How can a small helical protein hold on to a surface that mixes charged and greasy groups with exposed backbone? This site on the antirestriction protein ArdA, from Enterococcus cecorum, sets acidic and aromatic side chains along its strands, beside a run of glycines and a proline-containing loop. All structures and binding effects described here are computed predictions, not measurements.

Target sequence: MQVAVYVEVKGHGGGWVNIPATEQTIIDKLALPAETEIDYCDYEILDYEAPFPVSTNMSLNELNNVVEKLSEEPIIFEHSGLIMDKFSWDIEDLLNLMENIKVFNAKDEETLGMALCDEGYYDVPEELNWFIDYEKMGKEWVLENDVLFANDKAFVCIER

Starting minibinder: SIERLNEIRFAKFRVYRAAKDRVRRENGFGYSPSDPEVQALRADFEEMDAIYQAALAELEARQ

Co-folded model of the target and the binder:
């Protein structure tokens, strides 16, 4: 997954920077003085290409950390903006709560119900398997939890 | 003047961002949306940005 931002440094113009980026990469890309400390530069993020919204007030160090943490969970990373929108989370919420997201291979409520049974969320005696209403199980979870369906996956935040 | 170049540069940036924001709203968050109007406006901004950066570099070299 690729993240890039357009960074402008007052008095030096700007350029696209791939994230994560070292301080030296930023200095080289923007033709800044060799002794530059980016944290003390008057810079602004004016644009981005990312699967999540990037704030113009976010520091480059914060953005590096966000991308590094999201890289640990590639499926969540790819869907990060959709997850944030569905669950009404900002980026800090996502980073703190993504470990509570269970990902199922399910495109709809019926296949979610099947996945719930496969994962052991329901203990149905084998002689009753014929009577399982998987769609009803999935619908109940959608009613009681935040569920996002995207790209043949279901993202479910499971409360603690 | 350098200030006038920067004004033109930001005017082009705002037009580009308005088009990009419209595409994002219509399509939701996209990682790499391909829209010919947005790409053309980005190229127009980047052309002016290069002119501005060259003017800055020339000014700094004269100091």
């Amino acid at each position: 997954m690729q993240v890039a931002v357009y960074v402008e440094v007052k008095g030096h113009g700007g350029g696209w920077v791939n994230i994560p980026a070292t301080e030296q990469t930023i200095i080289d890309k923007l033709a800044l003085p060799a002794e530059t400390e980016i944290d003390y530069c008057d810079y602004e993020i004016l644009d981005y290409e990312a699967p999540f919204p990037v704030s113009t007030n976010m520091s480059l160090n914060e953005l590096n950390n966000v991308v590094e943490k999201l890289s640990e969970e590639p499926i969540i990373f790819e869907h990060s903006g959709l997850i944030m929108d569905k669950f009404s989370w900002d980026i800090e919420d996502l980073l703190n709560l993504m470990e509570n997201i269970k990902v199922f291979n399910a495109k709809d409520e019926e296949t979610l119900g099947m996945a719930l049974c496969d994962e052991g969320y329901y203990d149905v005696p084998e002689e009753l398997n014929w009577f399982i209403d998987y769609e009803k199980m999935g619908k109940e979870w959608v009613l009681e939890n935040d569920v996002l369906f995207a790209n043949d996956k279901a993202f479910v935040c499971i409360e603690r | 003047s350098i200030e006038r170049l920067n004004e033109i540069r930001f005017a082009k940036f705002r037009v580009y961002r308005a088009a990009k924001d419209r595409v994002r709203r219509e399509n939701g968050f996209g990682y790499s949306p391909s829209d010919p109007e947005v790409q053309a406006l980005r190229a127009d901004f980047e052309e002016m940005d290069a002119i501005y950066q060259a003017a800055l570099a020339e000014l700094e070299a004269r100091q």

Initially, the binder's first helix pairs Arg9 with target Glu8 and gathers Phe13, Tyr16, Arg17 and Lys20 around target Asp47. Its second helix reaches target Pro53, while its third lies across target Tyr6, Trp16 and the glycine run.

## Candidate 1

What is the predicted effect of Arg24His, Arg42Val and Glu60Thr on binding?

Negative. In the starting binder, Arg24 rests against target Tyr48 and hydrogen-bonds to its backbone, Arg42 lies on target Trp16, and Glu60 grazes target Gly11 and His12. Shorter side chains may lack the arginines' reach, but the candidate cannot be placed reliably, so its contacts are unknown.

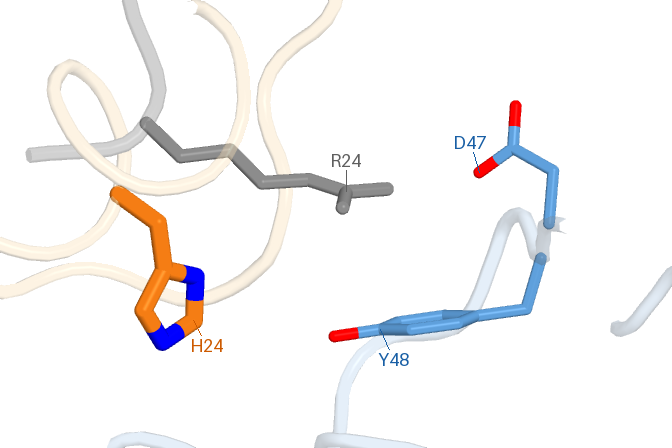
Arg24His is shown near target Asp47 and Tyr48, with the old side chain gray, the new one orange and target residues blue. Each close-up shows one of several predicted models, with close polar atoms joined by dashes; only those that persist from model to model count as bonds in the text.

## Candidate 2

Do Lys20Tyr, Phe29Tyr and Glu46Lys make a stronger binder than the starting design?

No, it is predicted to be weaker, with no dependable binding position. Binder Lys20 forms salt bridges with target Asp47 and Glu49, which a neutral tyrosine cannot replace. That is a plausible cost, though the changes at Phe29, against target Pro53 and Gly81, and Glu46, near target Trp16, may contribute.

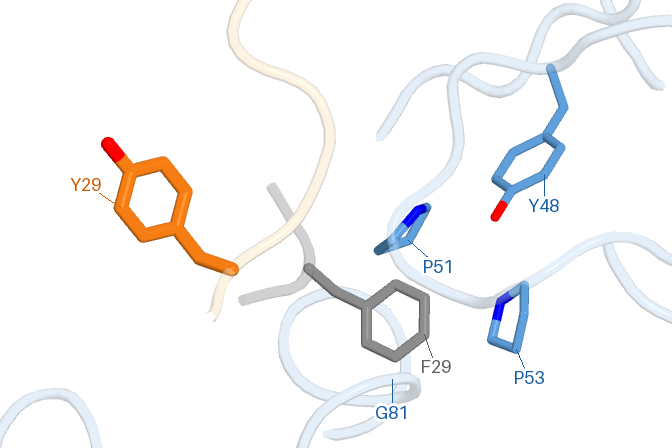
Phe29Tyr is overlaid on the earlier pose beside target Tyr48, Pro51, Pro53 and Gly81.

## Candidate 3

Do Arg9Tyr and Arg24His damage binding?

They do; predicted binding suffers. Both changes remove first-helix arginines, one paired with target Glu8 and the other holding target Tyr48. Lost charge and reach could explain the result, although the new arrangement is uncertain.

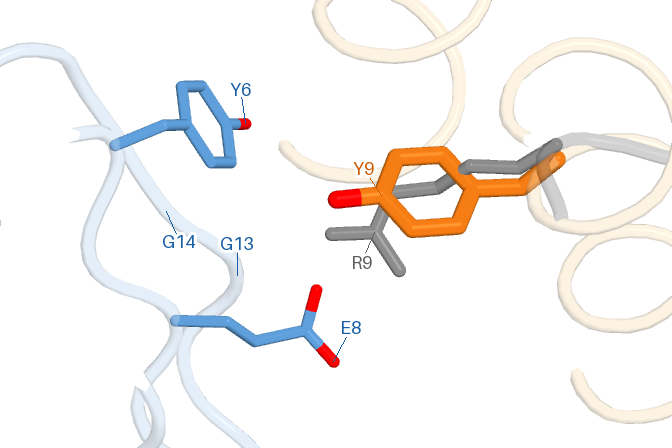
Arg9Tyr is overlaid on the earlier pose near target Tyr6, Glu8, Gly13 and Gly14.

## Candidate 4

Could Arg9Glu, Tyr16Arg and Glu46Asp cost the binder some of its grip?

Yes, the modelled grip loosens, and no clear pose emerges. An acid at binder position 9 would probably repel target Glu8, and replacing Tyr16 removes a side chain that both leans on and hydrogen-bonds to target Asp47. Binder Glu46 has only slight contact with target Trp16 to lose.

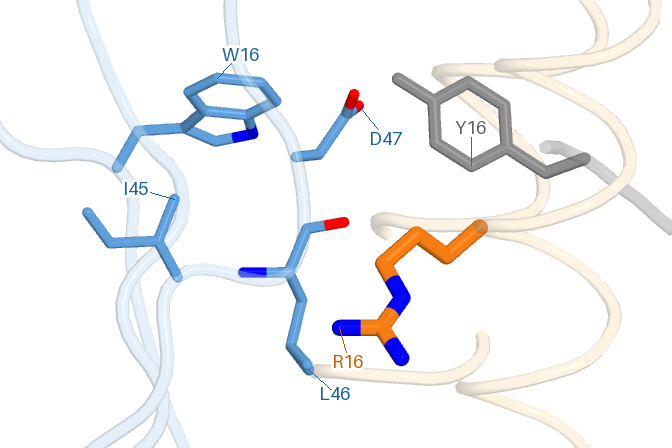
Tyr16Arg is superimposed on the earlier pose with target Trp16, Ile45, Leu46 and Asp47.

## Candidate 5

How do Arg9Glu, Arg17Gly and Arg42Leu affect predicted binding?

Negatively. The binder gives up arginines that engage target Glu8, Leu46, Asp47 and Trp16. With no trustworthy placement to inspect, one reasonable inference is reduced attraction to the acidic strands; glycine may also destabilize the first helix.

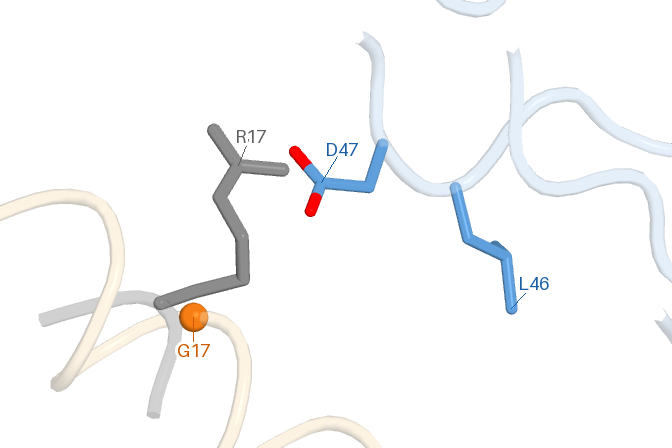
Arg17Gly is laid onto the earlier pose beside target Leu46 and Asp47.

## Candidate 6

Is the candidate with Tyr16Asp and Tyr31Arg stronger than the best design so far?

No, it is computed to bind more weakly, and its position is unresolved. Binder Tyr16 hydrogen-bonds to target Asp47, so aspartate there would probably set like charges together. Binder Tyr31 only brushes target Glu49 beforehand.

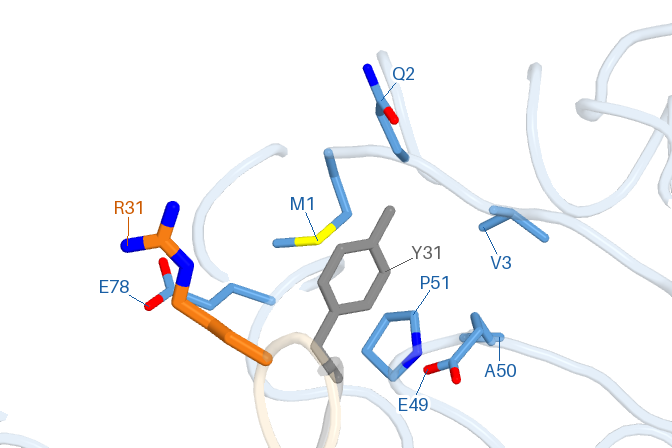
Tyr31Arg appears with target residues including Met1, Glu49, Pro51 and Glu78.

## Candidate 7

Is binding harmed by Glu46Asp and Ala57Arg?

It isn't; predicted binding improves, and both third-helix changes carry forward. Binder position 46 loses its faint touch on target Trp16, while Arg57 just reaches target Leu30 and Ala31, where alanine makes no steady contact. Binder Phe10 also settles against target Glu8. These modest differences do not clearly explain the gain.

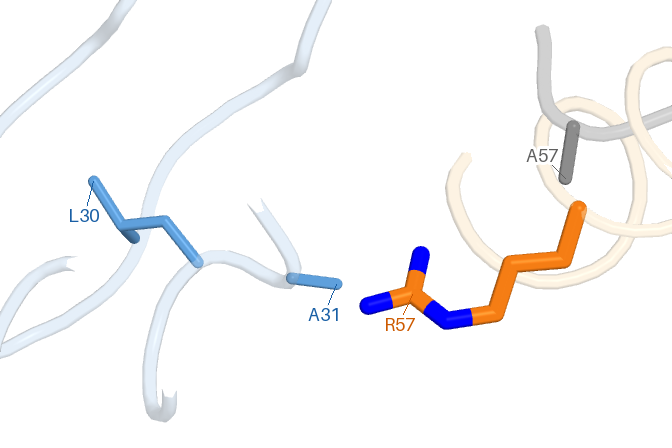
Ala57Arg is shown with target Leu30 and Ala31.

## Candidate 8

Might Arg17Lys, Asp49Asn and Glu60Lys loosen the binder's hold?

No, the modelled hold tightens, and all three are kept. Binder position 49 trades a hydrogen bond with target Tyr6 for one with the backbone of target Gly14, and Lys60 turns a glancing contact with target His12 into a hydrogen bond. These gains may outweigh the losses: binder Lys17 stays against target Asp47 without arginine's salt bridge or its bond to the target's Leu46 backbone, and binder Arg9 loses a bond to target Tyr6.

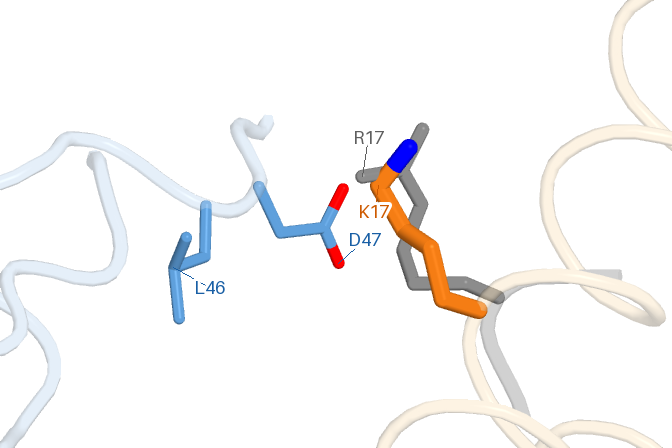
Arg17Lys is shown beside target Leu46 and Asp47.

## Candidate 9

What effect are Phe13Tyr and Arg24Val expected to have on binding?

A strongly negative one, with no reliable pose. Binder Phe13 sits on target Leu46, where an added hydroxyl may be costly to bury. Valine cannot reproduce binder Arg24's salt bridge to target Asp47 or its hydrogen bond to the target's Tyr48 backbone. Either change could be responsible.

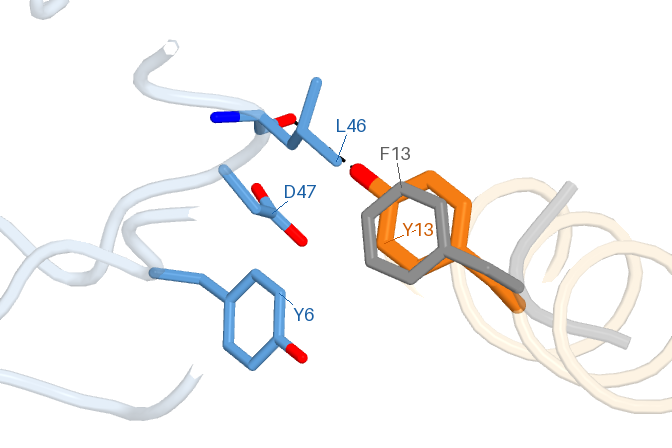
Phe13Tyr appears with target Tyr6, Leu46 and Asp47.

## Candidate 10

Does Gln53Asn give a stronger binder than the best design so far?

Yes, it is predicted to be stronger, and this lone change is retained. Both amides hydrogen-bond from the third helix to the backbone of target Gly14. The shorter one may seat the binder better, since binder Arg9 and Arg24 gain hydrogen bonds to target Tyr6 and Tyr48, respectively.

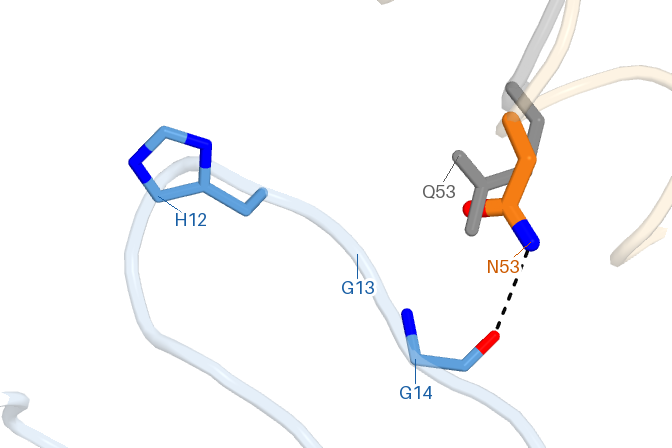
Gln53Asn is shown alongside target His12, Gly13 and Gly14.

## Candidate 11

Do Arg9Phe, Phe13Leu and Asn49Met impair binding?

They do; computed binding suffers, and the binder shifts. Its Phe9 and Leu13 merely skim target Leu46, replacing Arg9's bonds to target Tyr6 and Glu8 and Phe13's closer packing. Binder Met49 lies against target Tyr6 and Leu46 but lacks asparagine's hydrogen bonds to target Tyr6 and Gly14. Greasy contact seems a poor substitute for this polar network.

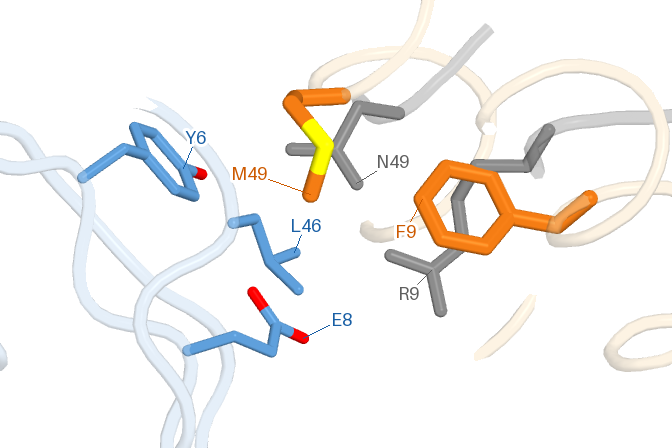
Asn49Met and Arg9Phe appear near target Tyr6, Glu8 and Leu46, with the old binder laid onto the new pose.

## Candidate 12

Could Phe13Tyr, Tyr31His and Asn49Gln weaken the grip?

Yes, the predicted grip loosens greatly, leaving the placement uncertain. Binder Tyr31 rests on target Met1 and Pro51, which histidine may cover less well, and glutamine may be too long for Asn49's bonds to target Tyr6 and Gly14. Phe13Tyr, facing target Leu46 and Asp47, again accompanies a large loss, making it suspect without isolating it.

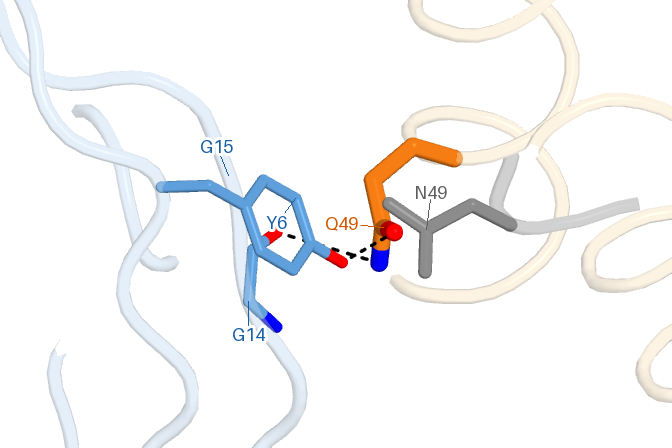
Asn49Gln is shown with target Tyr6, Gly14 and Gly15.

## Candidate 13

Which word describes the computed effect of Phe10Met, Tyr16His and Tyr52Asp on binding?

Negative. Binder Met10 loses contact with target Glu8, and His16 lacks tyrosine's hydrogen bond to target Asp47. The binder moves, and its Asp52 bonds to the backbone of target Trp16. New contacts apparently fail to compensate, as binder Arg9 also releases target Tyr6 and Glu8.

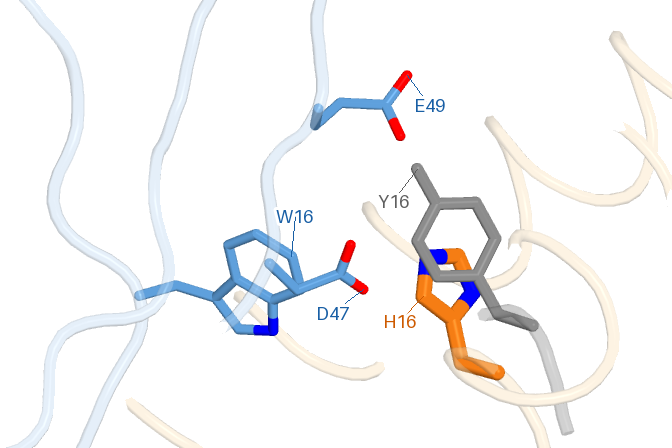
Tyr16His appears near target Trp16, Asp47 and Glu49, with the old binder overlaid on the new pose.

## Candidate 14

With Phe29Tyr, Arg42Thr and Asp46Glu, is the binder stronger than the best design so far?

No, it is modelled as weaker. Binder Tyr29 still meets target Pro53 and Gly81, and either acid at position 46 only grazes target Trp16. The likeliest cost is binder Thr42, which keeps neither arginine's contact with target Trp16 nor its salt bridge to target Glu49.

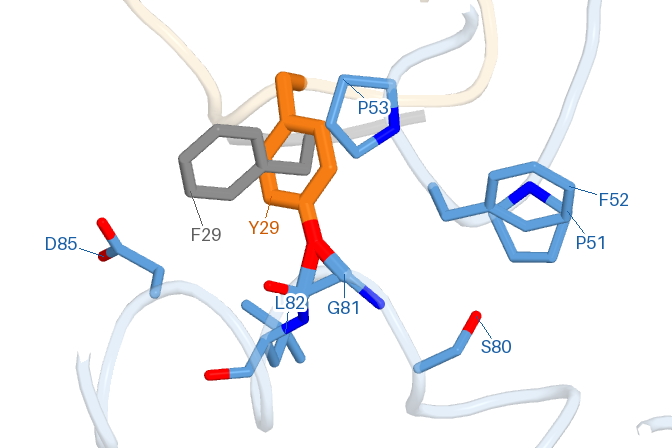
Phe29Tyr is shown among target residues including Phe52, Pro53, Gly81 and Asp85.

## Candidate 15

Do Phe29Leu, Gly30Met and Pro33Gln hurt binding?

They don't; predicted binding improves, and these second-helix changes carry forward. Binder Leu29 keeps target Pro53 and exchanges target Gly81 and Asp85 for Tyr48, Pro51 and Phe52. Binder Met30 covers target Pro51, which glycine only skims. Unlike proline, binder Gln33 lies against target Glu49 and hydrogen-bonds to the target's Ala50 backbone.

Elsewhere, binder Asp46 gains a hydrogen bond to target Trp16, while binder Arg24 loses its backbone bond to target Tyr48. A closer fit to the loop probably helps, but no single change can take the credit.

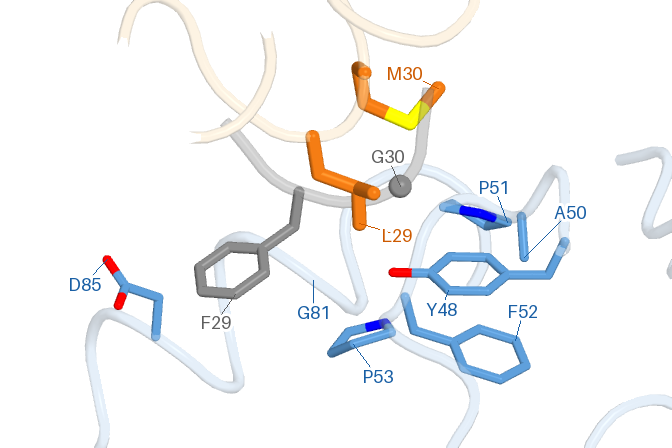
Phe29Leu and Gly30Met appear with target residues including Tyr48, Pro51, Phe52 and Pro53.

## Candidate 16

Could Phe10Met, Gln39Leu and Met48Ala cost the binder any grip?

No, the predicted grip stays about the same, and the changes are not kept. Binder Phe10 and Gln39 give up faint contacts with target Glu8 and Glu49, respectively, and binder position 48 has no steady contact either way. Binder Arg24 also loses its hydrogen bond to target Tyr48, without evident cost.

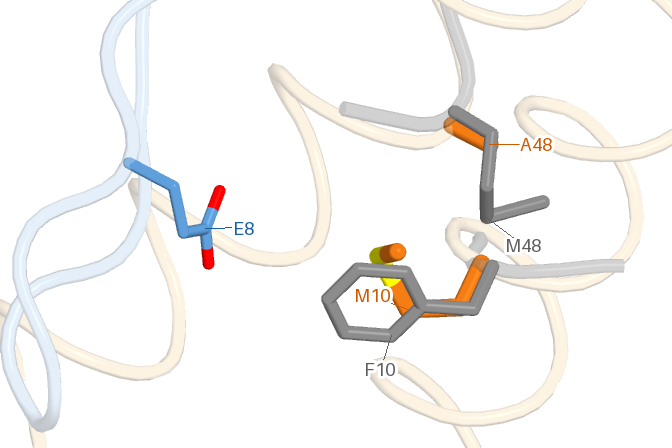
Phe10Met and Met48Ala are shown with target Glu8.

## Candidate 17

What, is the expected effect of Phe10Met, Ala11Ser and Ala50Asp on binding?

Neutral, so the best design so far stands. Neither binder alanine nor its replacement steadily touches the target, and Phe10's light contact with target Glu8 again appears dispensable.

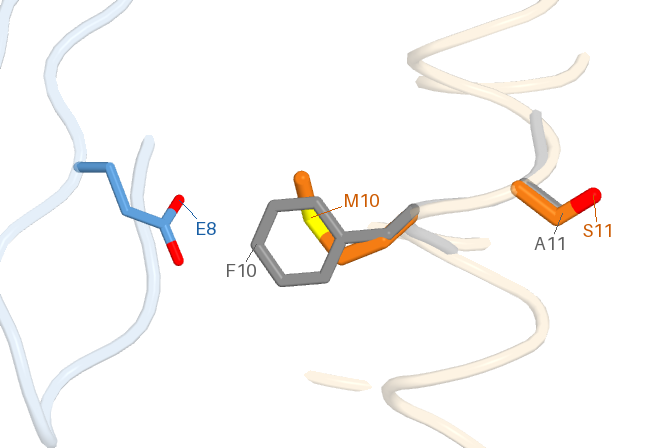
Phe10Met and Ala11Ser are shown with target Glu8.

## What the target wants

Candidate 15 is the overall best, with far better predicted binding than the start. It carries Arg17Lys, Phe29Leu, Gly30Met, Pro33Gln, Glu46Asp, Asp49Asn, Gln53Asn, Ala57Arg and Glu60Lys.

Final sequence: SIERLNEIRFAKFRVYKAAKDRVRRENGLMYSQSDPEVQALRADFDEMNAIYNAALRELKARQ

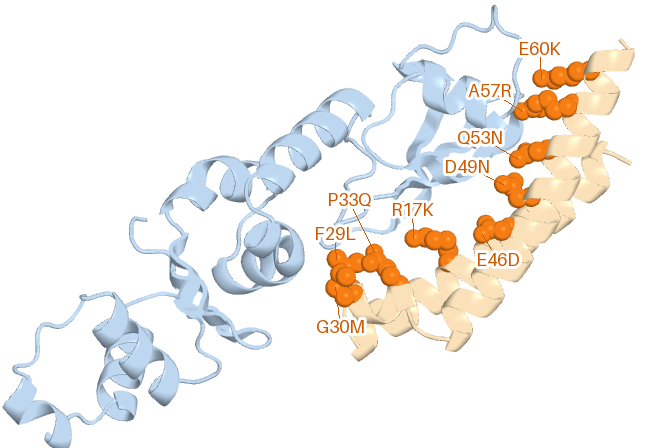
The final complex shows the target in pale blue and the binder in pale orange, with side chains that differ from the start as orange spheres.

The predictions favor a positively charged, aromatic face on the binder's first helix: Arg9 for target Tyr6 and Glu8; Phe13, Tyr16, Lys17 and Lys20 around target Asp47; and Arg24 for target Tyr48. On the second helix, they favor nonpolar Leu29 and Met30 against the target's Pro51 loop, with Gln33 bonding to its backbone.

On the third helix, they favor the short amides Asn49 and Asn53 for the backbone of target Gly14, Arg42 spanning target Trp16 and Glu49, and Asp46 and Lys60 hydrogen-bonding to target Trp16 and His12, respectively. Binder Phe45 and Leu56 add nonpolar contact with target Tyr6 and His12.

They disfavor stripping the binder's positive charge at positions 9, 17, 20, 24 or 42, placing acids opposite target Glu8 or Asp47, replacing binder Phe13 or Tyr16, and lengthening binder Asn49. Only Gln53Asn is tested alone, so the other preferences are inferences from grouped changes and modelled contacts.